Researcher: The target is UreE from Bacillaceae, an accessory protein that helps deliver nickel to urease.

Target sequence: MIIEKVITNLDALGQDEIKRRHMEKVYLESAHLVKRIQRVKTDHGRELGIRLTEPRDLEAGDVLYMDDQNMIVIDVLSDDLLIIRPRSINEMGNIAHQLGNRHLPAQFEGDEMLVQYDYLVEELLEELRIPFTREERKVKQAFRHIGHSHE

Starting minibinder: GKLYSFTVEFRADGKVHTMKVAVSRSSSGVNLFFTGFDAVEDKTPSAPEDTVAAVASRIQREAKKLLREAQ

Backbone model:
Amino acid sequence: MIIEKVITNLDALGQDEIKRRHMEKVYLESAHLVKRIQRVKTDHGRELGIRLTEPRDLEAGDVLYMDDQNMIVIDVLSDDLLIIRPRSINEMGNIAHQLGNRHLPAQFEGDEMLVQYDYLVEELLEELRIPFTREERKVKQAFRHIGHSHE
Amino acid sequence: GKLYSFTVEFRADGKVHTMKVAVSRSSSGVNLFFTGFDAVEDKTPSAPEDTVAAVASRIQREAKKLLREAQ
């Protein structure tokens, strides 16, 4: 079976629509969300080809197949993240500057800054005494680095 | 993917800071790169300082706006 488009995302479905269907999952590492052409296997052992016709990344909760009784959904494996919680704008500016110097992508969730775990960033946060935690989280979207965003 | 950028100004510790933020046009849309920084003495020190929450919210809104307009 070849999947050429994402039908919808779980975020766009009501809980009743989700709960009445059997959910078959494709587990992906977050780094693979950017691959529009790939072969995957579901948690039921079903093999799928993904070949998206539109230039987009996959996202967590993307629905690849849906009928009245069944759905196949992307589920993203957790990333090892640093969750950075600056206490002041000076702390936020300092860590943003340091991330920029290292060309590291960041995401925001509220006032939390999220980066992929990097031991050098962890050491920097400790040196600057900026509050953070190291947590495993499922990101909605992949982290992309600058060198890959021009392709 | 095209790289889009915007500038955020904020006030802290008697300075007006300028931060340039770049966003990838990739479909992920939320990855931010901090590409430029400047700070000058704040010649209007009575102006209120910005908070982390306010600046974070502005960055997120500007990034989403740029990506929406680029589509």

Where does the binder sit?

Modeller: Against a target helix running through I89, M92 and A96, the strand carrying A106 and F108, and the loop from Q141 to I146. Every structure and outcome here is computed, not measured.

Researcher: The first round changes the binder by V30L+L32I. V30 rests on target Q141, while L32 pairs backbones with target A106 and packs against F108. Does this favour binding or disfavour it?

Modeller: The prediction disfavours it. I32 keeps both contacts, but L30 only grazes target A106, Q107 and Q141. Looser loop packing may be responsible, though neither change is isolated.

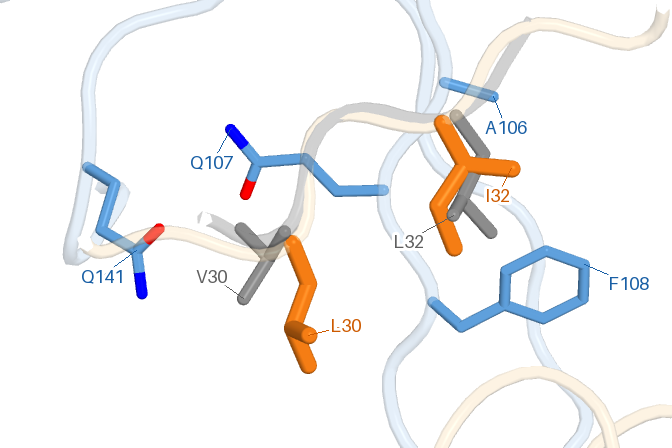
V30L+L32I near target A106, F108 and Q141, with old side chains gray, new ones orange and target residues blue. Dashes in these pictures mark polar contacts in a single prediction; the discussion ignores those that don't recur across predictions.

Researcher: Take R11L+V52S. R11 brushes target I89, and V52 sits against target P86, S88 and M92. Is the prediction better, worse or a tie?

Modeller: Far worse, with no reliable placement of the binder. Small, polar serine probably cannot replace valine against methionine and proline, but R11L may contribute.

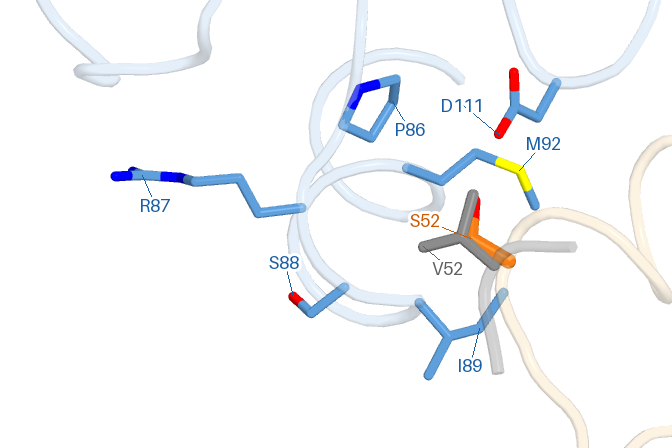
V52S near target P86, S88 and M92.

Researcher: F34 lies against target A96, F108 and M113. Tell me if F34R compromises binding.

Modeller: Yes, predicted binding suffers severely, and no convincing pose emerges. Burying a charge among those nonpolar side chains is likely costly.

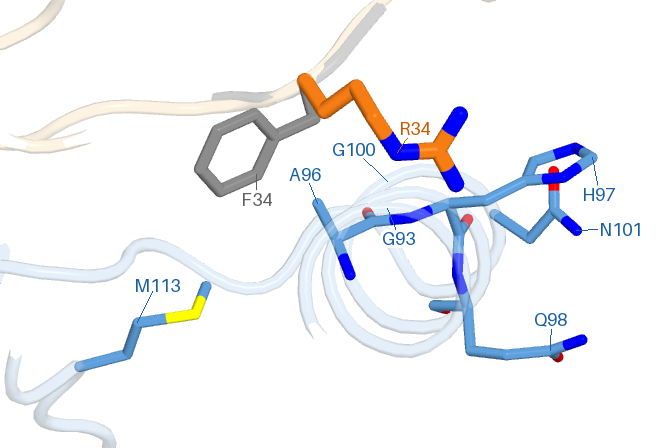
F34R laid onto the earlier pose, near target A96, H97 and M113.

Researcher: F37 contacts target A96 and H97. With F37Y, does the binder become less sticky?

Modeller: No, it is predicted to be stickier, and this becomes the template, the design that further changes build on. Y37 covers target G93 and H97. Binder H17 and M19 now reach target I89 and A96, and binder S28 hydrogen-bonds to target E59. Tyrosine keeps the ring and may seat the binder better along the helix.

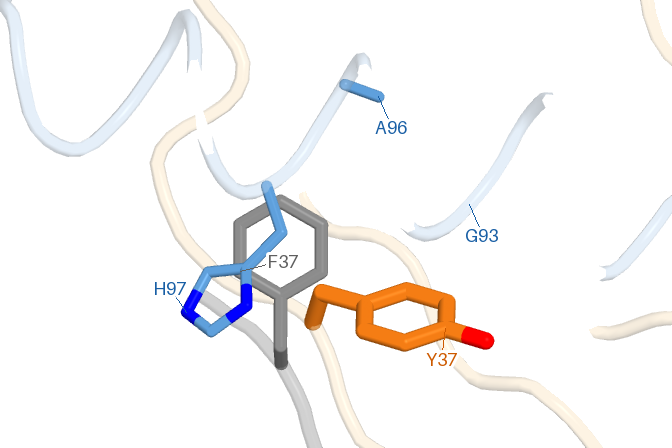
F37Y near target G93, A96 and H97.

Researcher: Besides that S28 bond, binder N31 hydrogen-bonds to the target backbone at A142 and R144. Weaker or stronger with S28L+N31H?

Modeller: Much weaker, as modelled. L28 meets the target's acidic D57 and E59 without a hydrogen bond, and H31 bonds only to A142. Both losses plausibly matter.

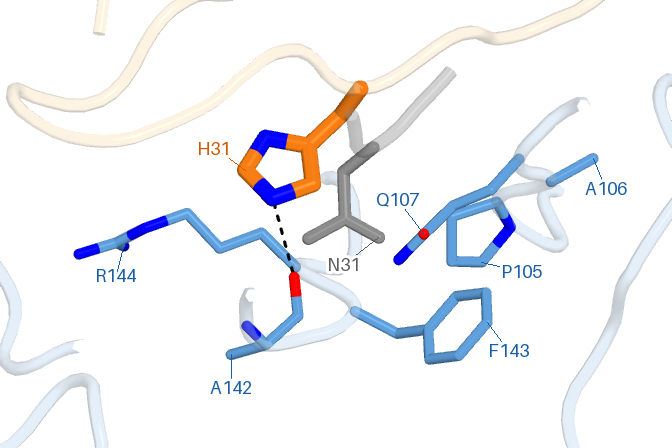
N31H near target A142, F143 and R144.

Researcher: N31M+F33I replaces that asparagine along with F33, which touches target P105, H145 and I146. Is binding favoured or disfavoured?

Modeller: Strongly disfavoured in the prediction. M31 packs against target P105, F143 and R144, but cannot reproduce the amide's hydrogen bonds, a likely cost. I33 also loses target H145.

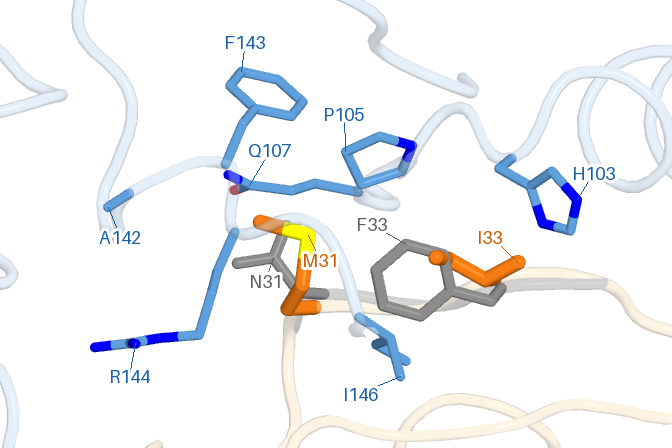
N31M+F33I near target P105, F143, R144 and I146.

Researcher: S24 and A53 only skim target R144 and D111, respectively. How would you tag S24H+A53V: better, worse or tie?

Modeller: Better by prediction, so both enter the template. H24 packs against and hydrogen-bonds to target R144, and V53 reaches D111. The larger side chains probably close gaps at the rim, although binder V30 loses a backbone bond to target Q141 and binder A56 leaves D111.

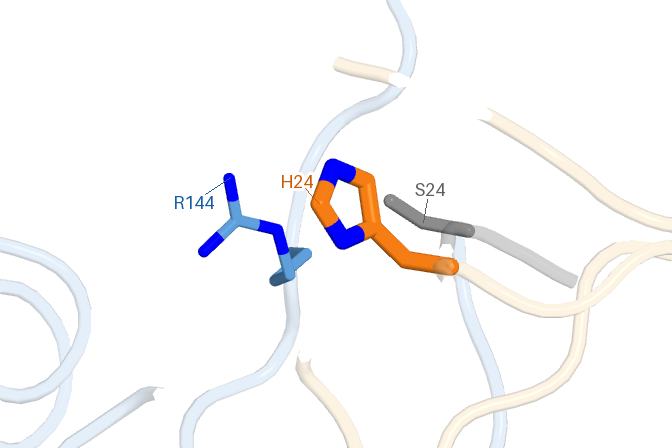
S24H beside target R144.

Researcher: F34S+A56Y changes the ring on target A96, F108 and M113, plus an alanine against F108. Is binding compromised?

Modeller: Badly, the prediction suggests, and it finds no dependable pose. Serine would leave a hollow and tyrosine may crowd target F108. Either could suffice.

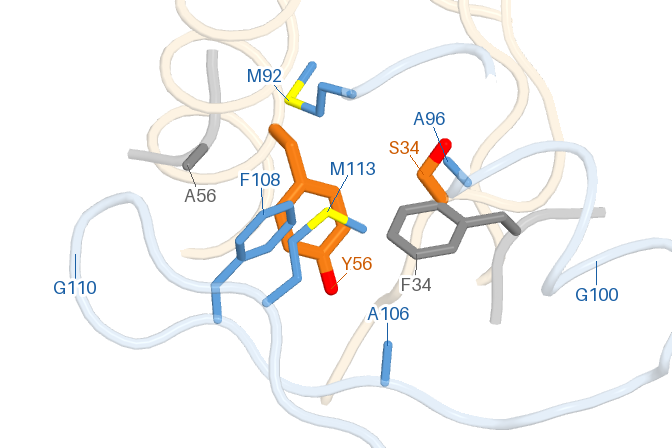
F34S+A56Y laid onto the earlier pose, near target A96, F108 and M113.

Researcher: R25 scarcely meets target P55, and L32 holds target A106 and F108. Is R25S+L32A less sticky?

Modeller: Yes, far less, computationally. S25 has no lasting contact. A32 keeps the backbone pairing but loses target F108, which binder V30 now touches, and binder H24 and S28 lose hydrogen bonds. Strand pairing probably needs the leucine's packing, though R25S clouds that reading.

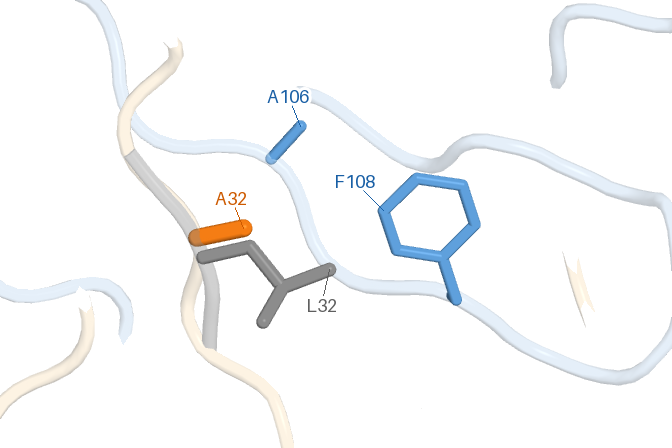
L32A near target A106 and F108.

Researcher: K2 lies against target E151, and D13 hydrogen-bonds to target N90. Weaker or stronger with K2L+D13K?

Modeller: Predicted weaker. L2 hardly reaches E151, and K13 touches N90 without bonding. Losing a charge attraction and a hydrogen bond may outweigh binder A56 regaining target D111.

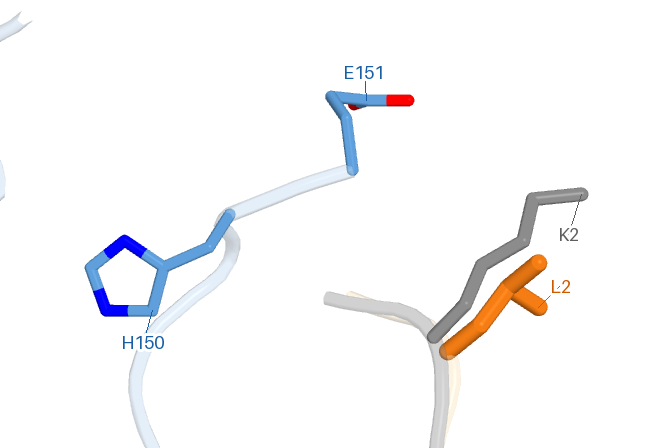
K2L near target H150 and E151.

Researcher: F34I keeps a nonpolar residue where the ring meets target A96, F108 and M113. Does that favour binding?

Modeller: It heavily disfavours predicted binding. Of those three, I34 reaches only A96, and binder H24 and V30 loosen their hold on the target loop. Isoleucine seems too short for the pocket.

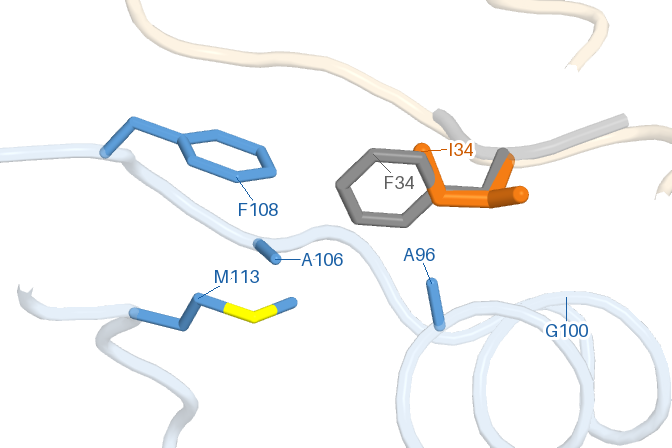
F34I near target A96, F108 and M113.

Researcher: F33 now spans target P105 and R144 to I146, while V53 touches target D111. Better, worse or tie for F33I+V53T?

Modeller: A predicted tie, so the template stays. I33 keeps all but R144, and T53 hydrogen-bonds to D111. Binder H24 swaps its R144 bond for the target's H145 backbone, and binder S26 bonds to target D57. Gains may offset losses. This hints that N31M drove the earlier drop with F33I, although the backgrounds differ.

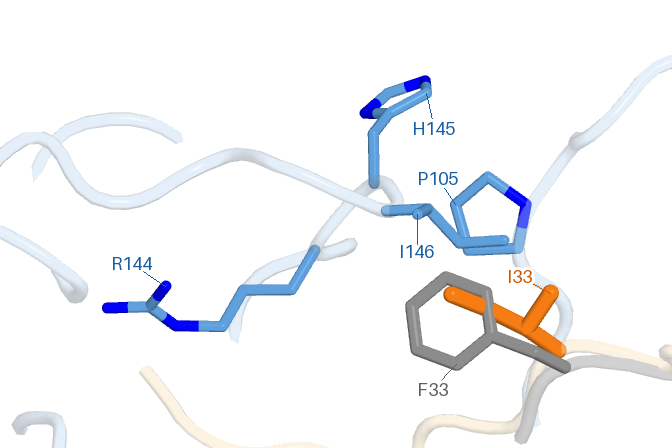
F33I near target P105, R144, H145 and I146.

Researcher: V30 rests on target Q141, and Y37 on target G93 and H97. Tell me whether V30I+Y37L compromises binding.

Modeller: It does, by a wide predicted margin. I30 retains Q141, but L37 loses H97, and binder H17 and M19 come off the target helix. That points toward the missing ring without clearing V30I.

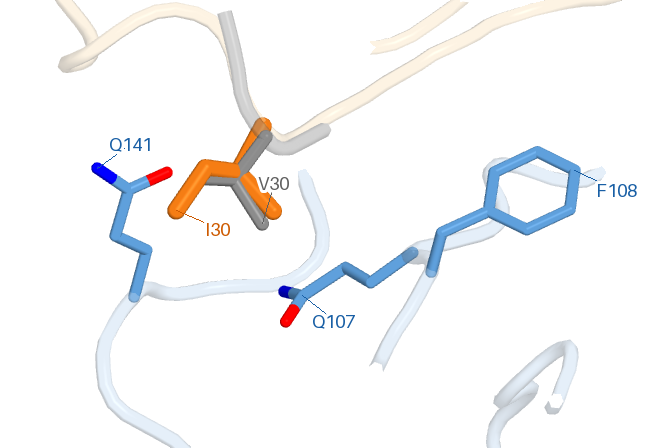
V30I near target Q107, F108 and Q141.

Researcher: Binder L32 and I59 both press on target F108, with L32 also pairing to A106. Does L32S+I59L make it less sticky?

Modeller: Much less in the prediction, which gives no trustworthy pose. As with alanine, a small residue at 32 probably leaves F108 poorly covered. The share due to I59L is unknown.

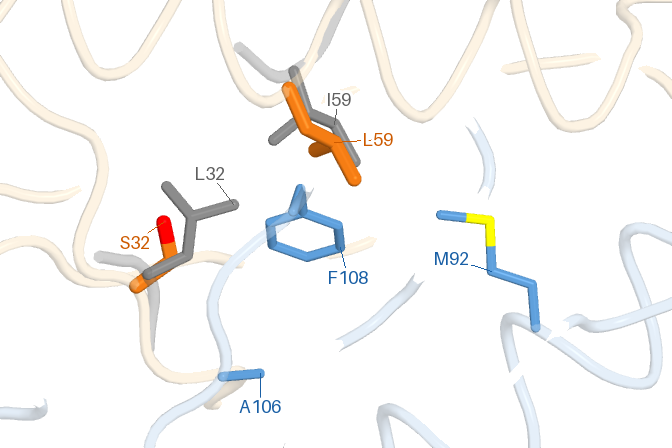
L32S+I59L near target M92, A106 and F108.

Researcher: Weaker or stronger with F34L, again replacing the ring against target A96, F108 and M113?

Modeller: Predicted far weaker, without a credible binding position. Leucine is hydrophobic too, so the pocket apparently needs phenylalanine's size and flat shape.

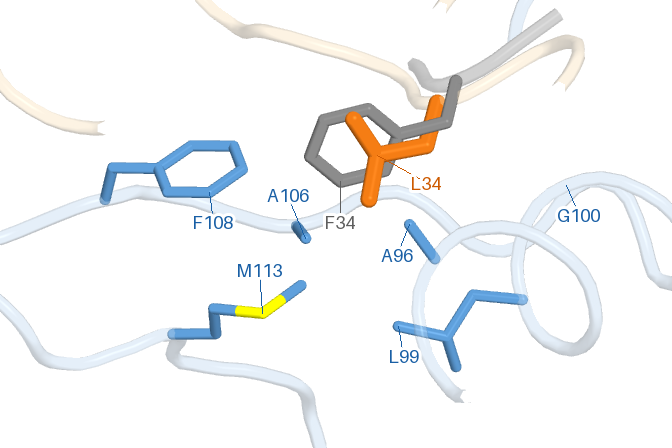
F34L laid near target A96, F108 and M113.

Researcher: M19 touches target A96, and F33 covers target P105 and R144 to I146. Does M19F+F33Y favour or disfavour binding?

Modeller: The prediction favours it, and both changes carry forward. F19 spreads across target I89, M92, G93 and A96. Y33 gives up H145 but hydrogen-bonds to the target's R144 backbone. Binder H17 and Y37 gain target N90, while binder F10, H24 and S28 each lose an interaction. Broader helix coverage and the new hydroxyl could both help.

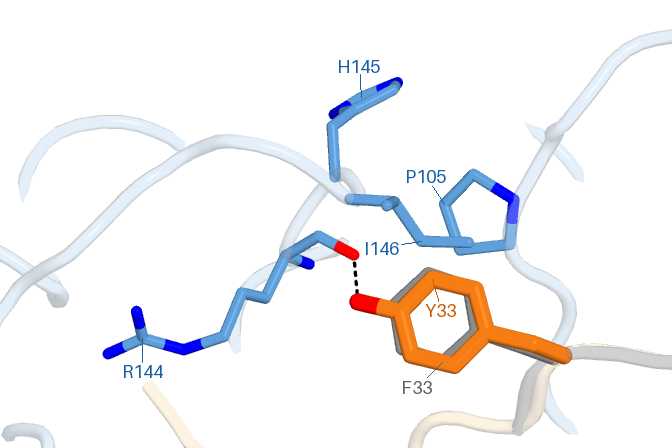
F33Y near target P105, R144, H145 and I146.

Researcher: Which design is best overall?

Modeller: That one, carrying M19F+S24H+F33Y+F37Y+A53V. It is predicted to bind far better than the start, with a confidently modelled interface.

Final sequence: GKLYSFTVEFRADGKVHTFKVAVHRSSSGVNLYFTGYDAVEDKTPSAPEDTVVAVASRIQREAKKLLREAQ

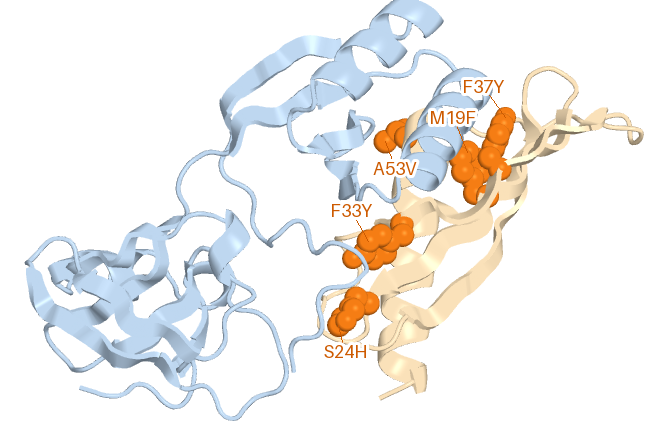
The final complex, with the target pale blue, the binder pale orange and side chains that differ from the start as orange spheres.

Researcher: What does this target want from a binder?

Modeller: The predictions favour a nonpolar core around target F108 and M92. That means phenylalanine at binder position 34, leucine at 32 on a strand paired with target A106, and compact support from binder V52, V55, A56 and I59.

Along the target helix they favour aromatics, with tyrosine at binder 37 and phenylalanine at 19. The target's Q141 to I146 loop appears to suit hydrogen-bonding partners, namely binder S28, N31 and Y33, with H24 alongside. Binder V53 adds contact with target D111.

They argue against charged or smaller residues at 34, shrinking 32 or 52, removing the ring at 37, and trading hydrogen bonds for hydrophobic bulk at 28 or 31. Only the preferences for F34 and for tyrosine over phenylalanine at 37 rest on single changes, so the others are less certain.